The target was a PAAR motif-containing protein from Paludibacterium.

Target sequence: MTTAQPYYLATIGSRTRRGGTVVTASSGMELIARVGDKVRYPDGSETEIVSGAGSLLLIAGRPAAIVGSELANGDRIVTTTQTSCAVMPEGKRAVGFLDPAYLGH

Starting nanobody, numbered sequentially along its chain: QVKLEESGGGLVQAGGSLRLSCAASGSISSIRDIGWFRQAPGKEREFVADINWDGGSTYYADSVKGRFTIYRDNYKNTVYLQMNSLKPEDTAVYYCNAETKEPGKDYWGQGTQVTVSS

The two are predicted to dock like this:
């Protein structure tokens, strides 16, 4: 039997597949990143996070970013600095999960 | 499960060329992107290039743009990295990586050594 796996929340310091690092986030305990937060590359360029937890978790009106979140340039978050907080997209109610069109309402 | 077998590494003089191969097998329909990372001694593993499995879009690290070309042979389920104009700073172990459509789940090859002498 297969169950849904957890998708851990991304943070400042989360890394992306193509070598970016999350550099902005919400305030708070884990400095959790959200859709709209920024990723910076070693060459100084930046992109933004465009998908996340969808309706499963909103932080100040924006979906939380997760491992697997897509960036505007097609890159993706692949690591996080914490293992305490995750979302589980089980069932039929994961509206906007990893959907760049979902804006948080 | 996806299995990745790398080949093509070796020793080459600066300015030379090598072609790396990564043969994918197993659950290859689960692959979203496949590509190459490299790690020099004492450094973090860094992204080199990848190709979207279904769409063929390619992406390159700045340090290799114009010198390296990634491409796929659809009939062999094999991804190639053509490395031209090699420099000593390209010396590293090169790893094939397949990121699956399930976020956070990927597979790695064993690594192949590329050494560029001056």
């Amino acid at each position: 039997m297969t169950t849904a796996q957890p998708y851990y929340l991304a943070t400042i310091g989360s890394r992306t597949r193509r070598g970016g690092t999350v550099v902005t986030a919400s305030s708070g305990m884990e400095l959790i990143a959200r859709v709209g937060d920024k990723v910076r590359y070693p060459d100084g360029s930046e992109t933004e996070i465009v998908s996340g937890a969808g309706s499963l978790l909103l932080i100040a009106g924006r979906p939380a970013a997760i491992v697997g979140s897509e960036l505007a340039n097609g890159d993706r978050i692949v690591t996080t600095t914490q293992t305490s907080c995750a979302v589980m997209p089980e069932g039929k109610r994961a509206v906007g999960f990893l959907d760049p069109a979902y804006l948080g309402h | 499960q996806v299995k990745l077998e790398e080949s093509g590494g070796g020793l080459v003089q600066a300015g030379g060329s090598l072609r790396l191969s990564c043969a994918a097998s197993g659950s290859i329909s689960s692959i979203r992107d496949i590509g190459w990372f490299r790690q020099a001694p004492g450094k973090e593993r860094e992204f080199v290039a990848d190709i979207n499995w279904d769409g063929g879009s390619t992406y390159y690290a700045d340090s290799v743009k114009g010198r390296f070309t990634i491409y796929r042979d659809n009939y062999k389920n094999t991804v190639y990295l053509q490395m031209n104009s090699l420099k000593p700073e390209d010396t590293a172990v090169y790893y094939c990586n397949a990121e699956t459509k399930e976020p956070g789940k990927d597979y790695w090859g064993q690594g192949t050594q590329v050494t560029v002498s001056s």

All structures here were predicted, and every binding outcome was computed from them rather than measured.

The first variant combined Asp33→Thr in the binder's CDR1 with Gly104→Leu in CDR3. Asp33 had grazed target Arg17 and Arg18, and Gly104 target Val67. The predicted effect on binding, judged against the start, was an improvement, and this variant became the parent for further mutations. Thr33 remained peripheral, while Leu104 packed against target Tyr7 and Val67. Covering that hydrophobic patch plausibly helped, though either mutation could have contributed.

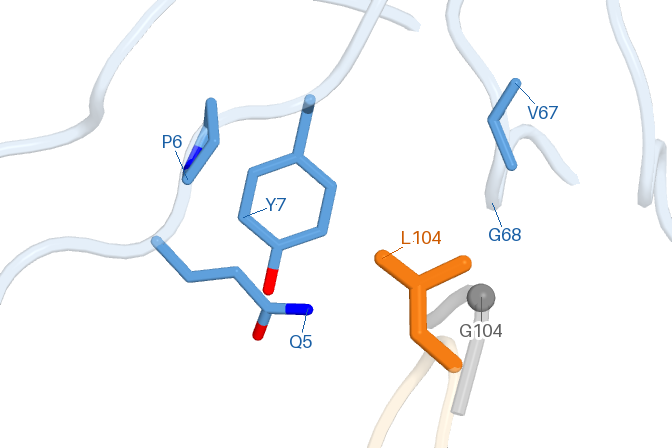
Gly104→Leu near target Tyr7 and Val67, with the old residue gray, the new orange and target residues blue. Here and below, any dashes link polar atoms that lie close in one sampled model; the text goes by what most predictions agree on, which may be fewer bonds.

Next came Gly35→Ala in CDR1 and Glu99→Asp in CDR3. Gly35 had brushed target Arg17, while Glu99 lay against it and formed a salt bridge with target Arg76. The computed verdict was improved binding, and both mutations were kept. Ala35 added little contact, but Asp99 bridged both arginines. Binder Thr33 gained a hydrogen bond to Arg17, and the binder's Thr100 backbone one to Arg76, although binder Asp50 lost its bridge to Arg17. The shorter acid may have fitted better between the arginines.

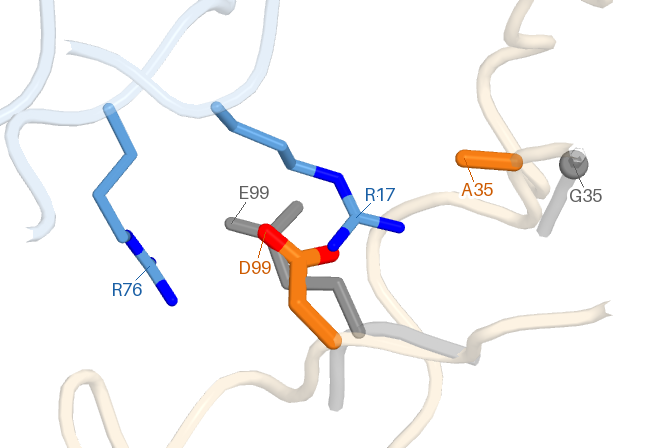
Glu99→Asp and Gly35→Ala beside target Arg17 and Arg76.

Asp50→Phe in CDR2 was paired with Pro103→Thr in CDR3. Asp50 had formed a salt bridge with target Arg18, and Pro103 had rested on target Gly68, Arg76 and Leu98. Predicted binding moved sharply downward. No reliable pose emerged, but losing both a charge pair and proline's rigidity could have been responsible.

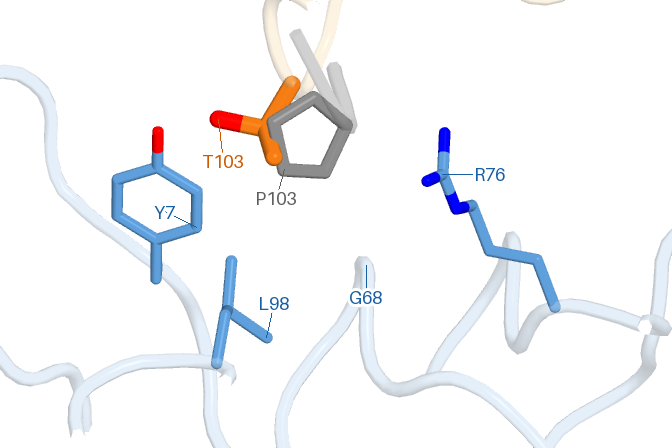
Pro103→Thr, overlaid on the parent's pose, near target Gly68, Arg76 and Leu98.

Ala35→Lys and Asp99→Glu changed a residue skimming target Arg17 and the acid bridging target Arg17 and Arg76. With them, modelled affinity fell steeply, and the binder could not be placed confidently. Earlier parents had tolerated Glu99, so suspicion fell on Lys35, a long, positive side chain beside an arginine.

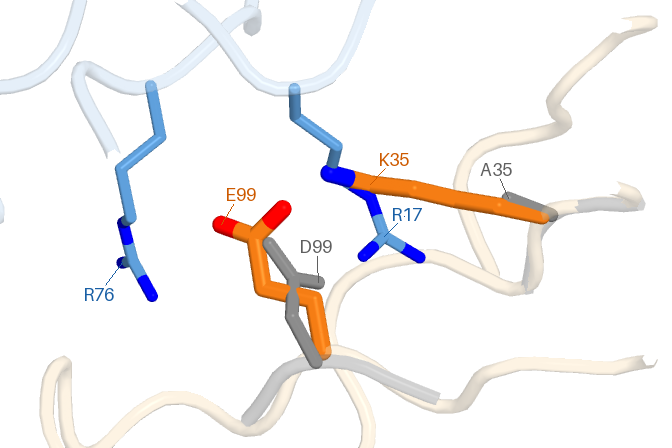
Asp99→Glu and Ala35→Lys with target Arg17 and Arg76.

Arg32→Lys in CDR1 accompanied Asp99→Ile at the bridging acid. Arg32 had hydrogen-bonded to the backbone of target Gly74 and lain against target Arg76, despite their like charges. The predicted effect was a large reduction in binding. Lys32 merely grazed target Glu70, and Ile99 touched target Arg17 and Arg76 without offsetting their charge. Lysine apparently could not reproduce arginine's contacts, and nonpolar packing may have been a poor exchange for salt bridges.

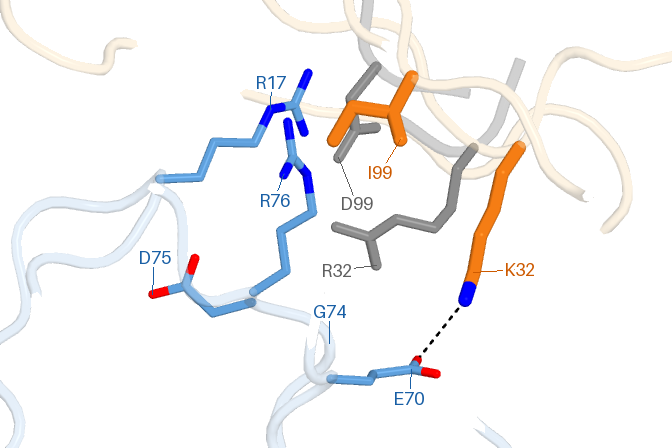
Arg32→Lys and Asp99→Ile among target Arg17, Glu70, Gly74 and Arg76.

Asp50→Leu and Pro103→Gln replaced the partner of target Arg18 and the proline on target Gly68, Arg76 and Leu98. The computed verdict was greatly reduced binding. There was no dependable pose to inspect, and because both positions again changed together, the costs of losing the acid and the ring could not be separated.

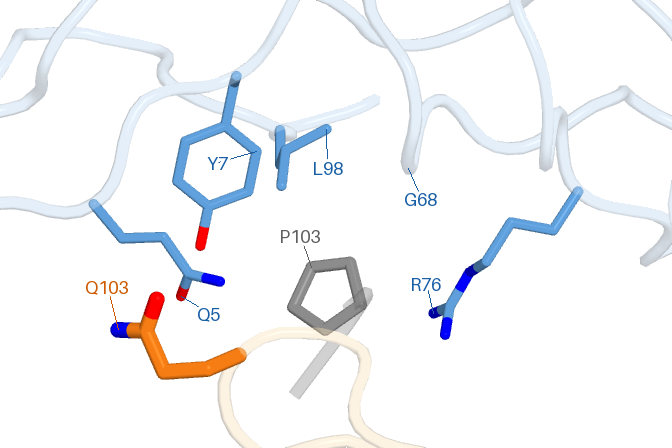
Pro103→Gln, overlaid on the parent's pose, near target Gly68, Arg76 and Leu98.

Thr33→Glu came with Leu104→Tyr. Thr33 had hydrogen-bonded to target Arg17, and Leu104 had covered target Gln5, Tyr7 and Val67. The direction of predicted binding was steeply downward. Glu33 formed a salt bridge with Arg17, but binder Asp99 lost its own. Tyr104 hydrogen-bonded to the target backbone at Pro6 and Tyr8 and packed against Tyr8 and Val67. These attractive-looking contacts seemed to displace a better arrangement.

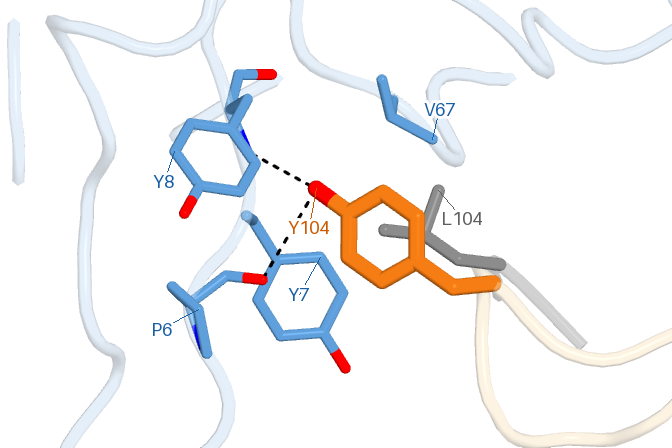
Leu104→Tyr near target Pro6, Tyr7, Tyr8 and Val67, with the parent overlaid on the variant's pose.

Arg32→Tyr and Asp99→Phe put aromatic rings in place of the contact with target Gly74 and the bridges to target Arg17 and Arg76. With this pair, expected affinity dropped sharply, and no trustworthy pose was found. Bulky, neutral rings probably could not sustain the polar network.

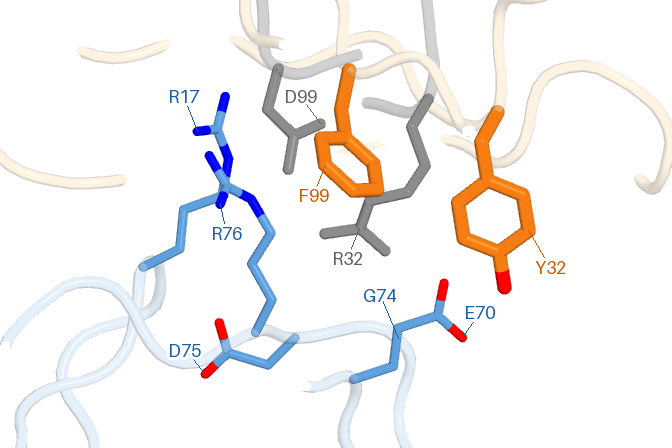
Arg32→Tyr and Asp99→Phe near target Arg17, Gly74 and Arg76.

Ile28→Thr in CDR1 and Gly55→Asp in CDR2 changed residues with no consistent target contact. The predicted effect on binding, relative to the parent, was an improvement, and this variant became the new parent. Neither new residue engaged the target steadily, so the contacts did not explain the gain.

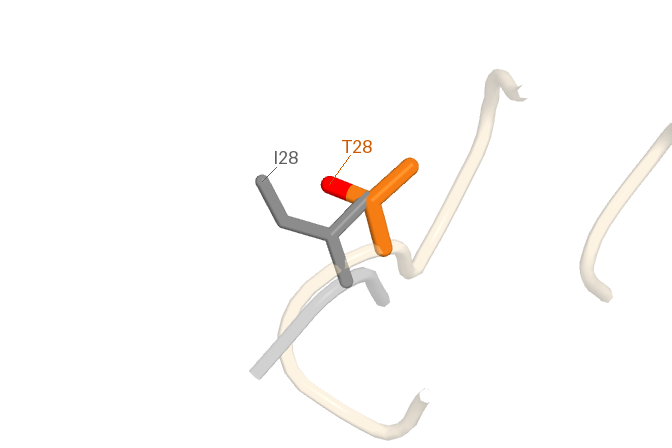
Ile28→Thr, with no target residue near enough to be drawn.

Arg32→Glu and Pro103→Asp introduced acids where arginine had met target Gly74 and Arg76, and proline target Gly68 and Leu98. The modelled verdict was much weaker binding. Glu32 formed a salt bridge with Arg76 and Asp103 touched target Tyr7 and Leu98, but the Gly74 hydrogen bond vanished, as did backbone bonds from binder Asn97 and Thr100. Matching charges apparently could not compensate.

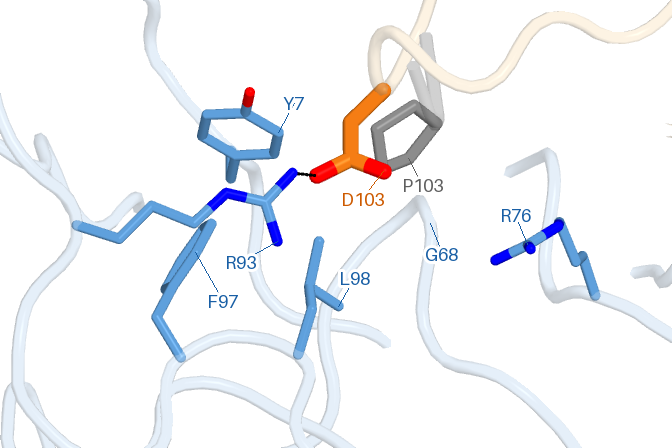
Pro103→Asp near target Tyr7, Gly68, Arg76 and Leu98.

Pro103→Ile and Leu104→Ala altered the CDR3 pair covering target Gly68, Leu98, Gln5, Tyr7 and Val67. Computed binding went far down. Ile103 only brushed target Tyr7 and Arg76, Ala104 made no lasting contact, and binder Asp99 lost its bridge to Arg76. Losing the hydrophobic packing may have loosened the neighboring polar contacts too.

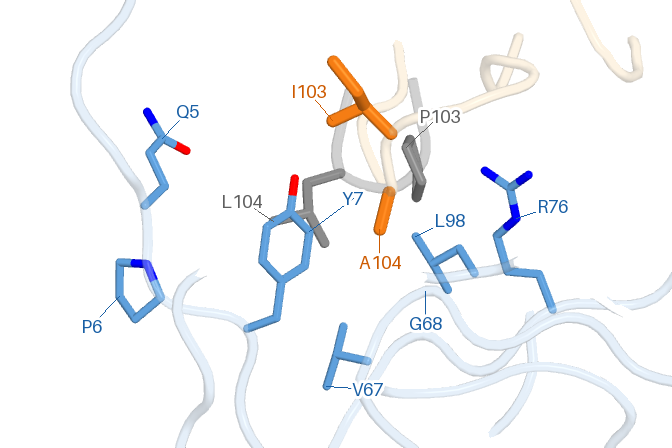
Pro103→Ile and Leu104→Ala near target Tyr7, Val67, Gly68 and Leu98.

Asn97→Arg in CDR3 was combined with Pro103→Thr. Asn97 had hydrogen-bonded to target Arg17 through both backbone and side chain, while Pro103 sat on target Gly68 and Leu98. With these mutations, predicted affinity plunged, leaving the pose uncertain. Repulsion from Arg17 was a plausible cause, as was the missing proline.

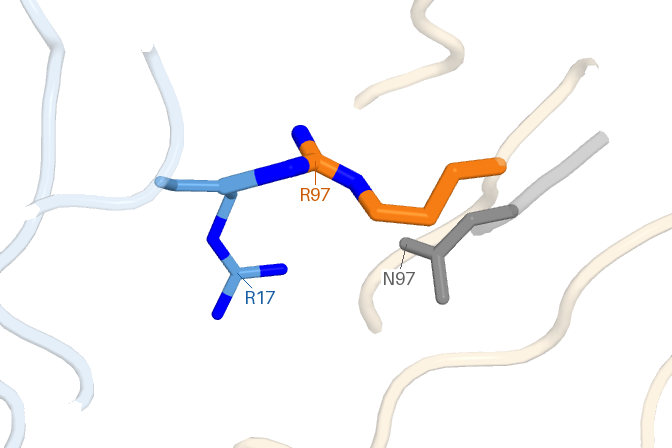
Asn97→Arg beside target Arg17.

Ile34→Val in CDR1 and Leu104→Gly trimmed a residue scarcely reaching target Arg17 and removed the side chain on target Gln5, Tyr7 and Val67. The computed effect was a reduction in binding. Val34 stayed marginal, and Gly104 held no stable contact. This supported a role for leucine's packing, though the loss was milder than in the other variants replacing Leu104.

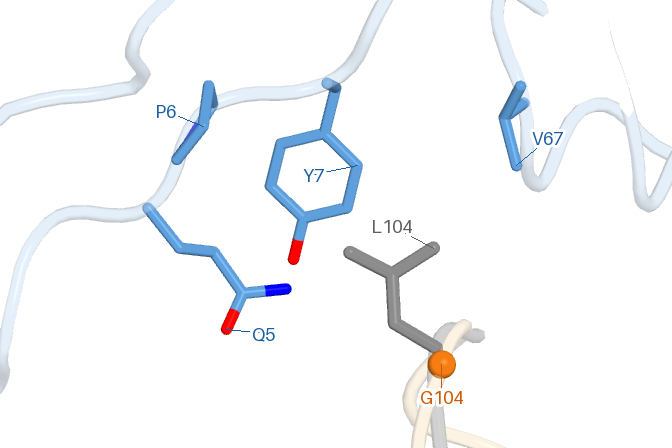
Leu104→Gly near target Gln5, Tyr7 and Val67.

Arg32→Thr was tried with Thr100→Val in CDR3. Arg32 had contacted target Gly74 and Arg76, and Thr100's backbone had bonded to Arg76. The predicted verdict was severely reduced binding. The binder shifted, neither new residue kept hold of the target, and hydrogen bonds to target Arg17 from binder Thr33 and the Asn97 backbone disappeared. One or both original residues probably helped set the binder's orientation.

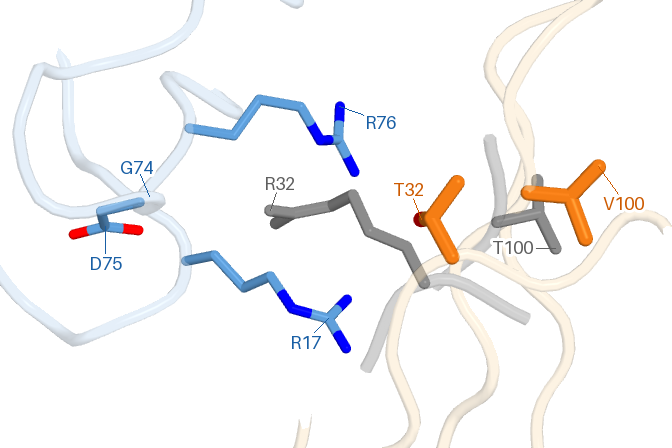
Arg32→Thr and Thr100→Val near target Arg17, Gly74 and Arg76.

Ala35→Pro and Leu104→Ile changed the alanine bordering target Arg17 and the leucine on target Gln5, Tyr7 and Val67. Modelled binding turned sharply downward. Pro35 still only grazed Arg17, Ile104 retained just the Tyr7 packing, and binder Thr33 lost its bond to Arg17. Proline may have strained the backbone, while isoleucine's earlier branching may have fitted the patch poorly.

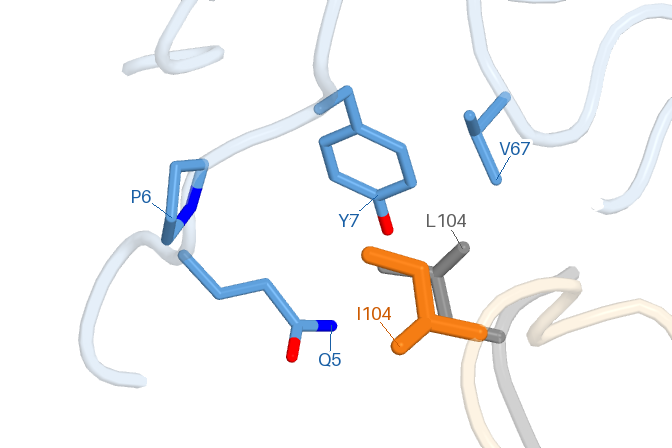
Leu104→Ile beside target Gln5, Tyr7 and Val67.

Arg32→Gln and Leu104→Tyr replaced the arginine at target Gly74 and Arg76 and the leucine at target Gln5, Tyr7 and Val67. With them, expected affinity fell a long way. Gln32 hardly reached Arg76, and Tyr104 packed only against Val67, suggesting a poorer fit at both sites.

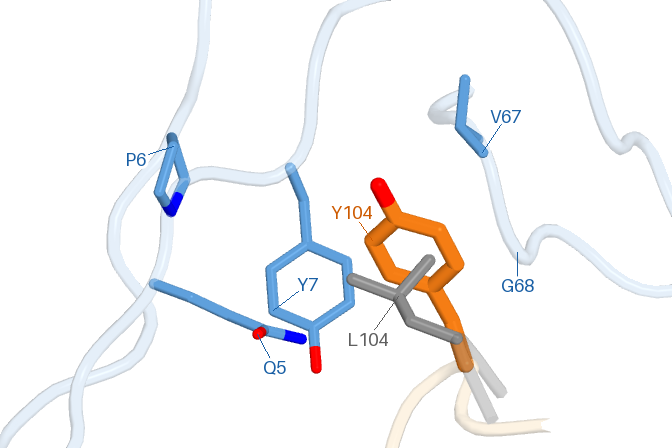
Leu104→Tyr near target Tyr7, Val67 and Gly68.

Tyr59→Leu in CDR2 was joined by Leu104→Glu. Tyr59 had leaned on target Arg18, and Leu104 on target Gln5, Tyr7 and Val67. The predicted effect was a large reduction in binding, with no convincing pose. Removing an aromatic ring from an arginine and placing a charge on a hydrophobic patch could each have been costly.

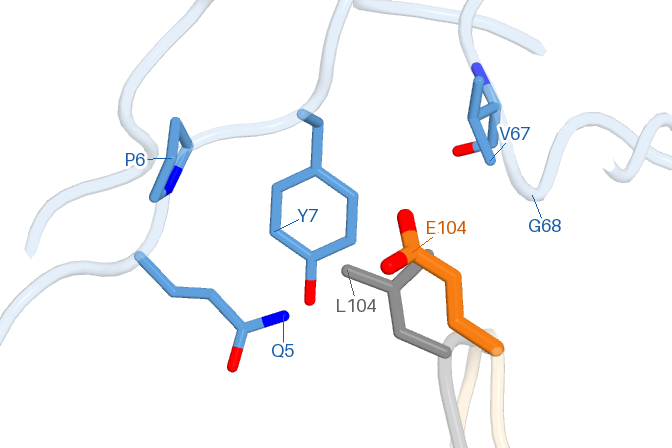
Leu104→Glu near target Gln5, Tyr7 and Val67.

The best design overall carried Ile28→Thr, Asp33→Thr, Gly35→Ala, Gly55→Asp, Glu99→Asp and Gly104→Leu. It had a confidently modelled interface and was predicted to bind far better than the start.

Final sequence: QVKLEESGGGLVQAGGSLRLSCAASGSTSSIRTIAWFRQAPGKEREFVADINWDDGSTYYADSVKGRFTIYRDNYKNTVYLQMNSLKPEDTAVYYCNADTKEPLKDYWGQGTQVTVSS

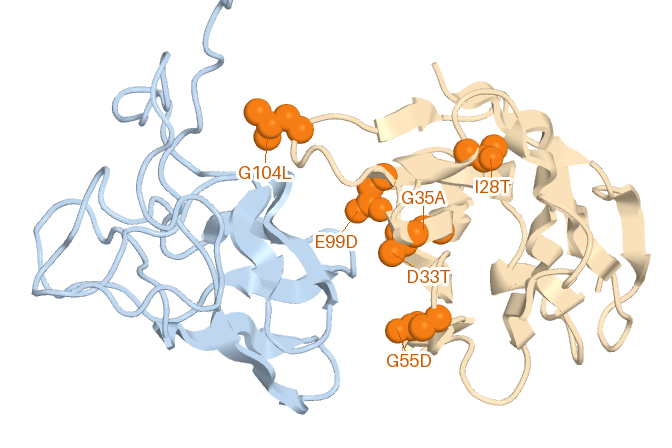
The final complex, with the target pale blue, the binder pale orange and mutated side chains as orange spheres.

The predictions favored a binder that surrounded the target's arginines with well-placed acids, hydrogen-bonding groups and aromatic rings. The binder's short Asp99 bridged target Arg17 and Arg76, supported by binder Thr33, Asn97, the Thr100 backbone and framework Phe37. Target Arg18 was met by binder Asp50, Phe47 and Tyr59. Binder Arg32 reached the target's Gly74 backbone, while the binder's rigid Pro103 and aliphatic Leu104 covered the surface around target Tyr7, Val67, Gly68 and Leu98.

The predictions disfavored variants that replaced binder Arg32, Asp99, Pro103 or Leu104, even with similar residues, put lysine or proline at the small position 35, or placed arginine at 97. Because mutations came in pairs, these preferences remained inferences. Variants with a new acid at binder position 32 or 33 gained a salt bridge yet were predicted to bind far worse, so the modelling favored new contacts that left the surrounding network largely intact.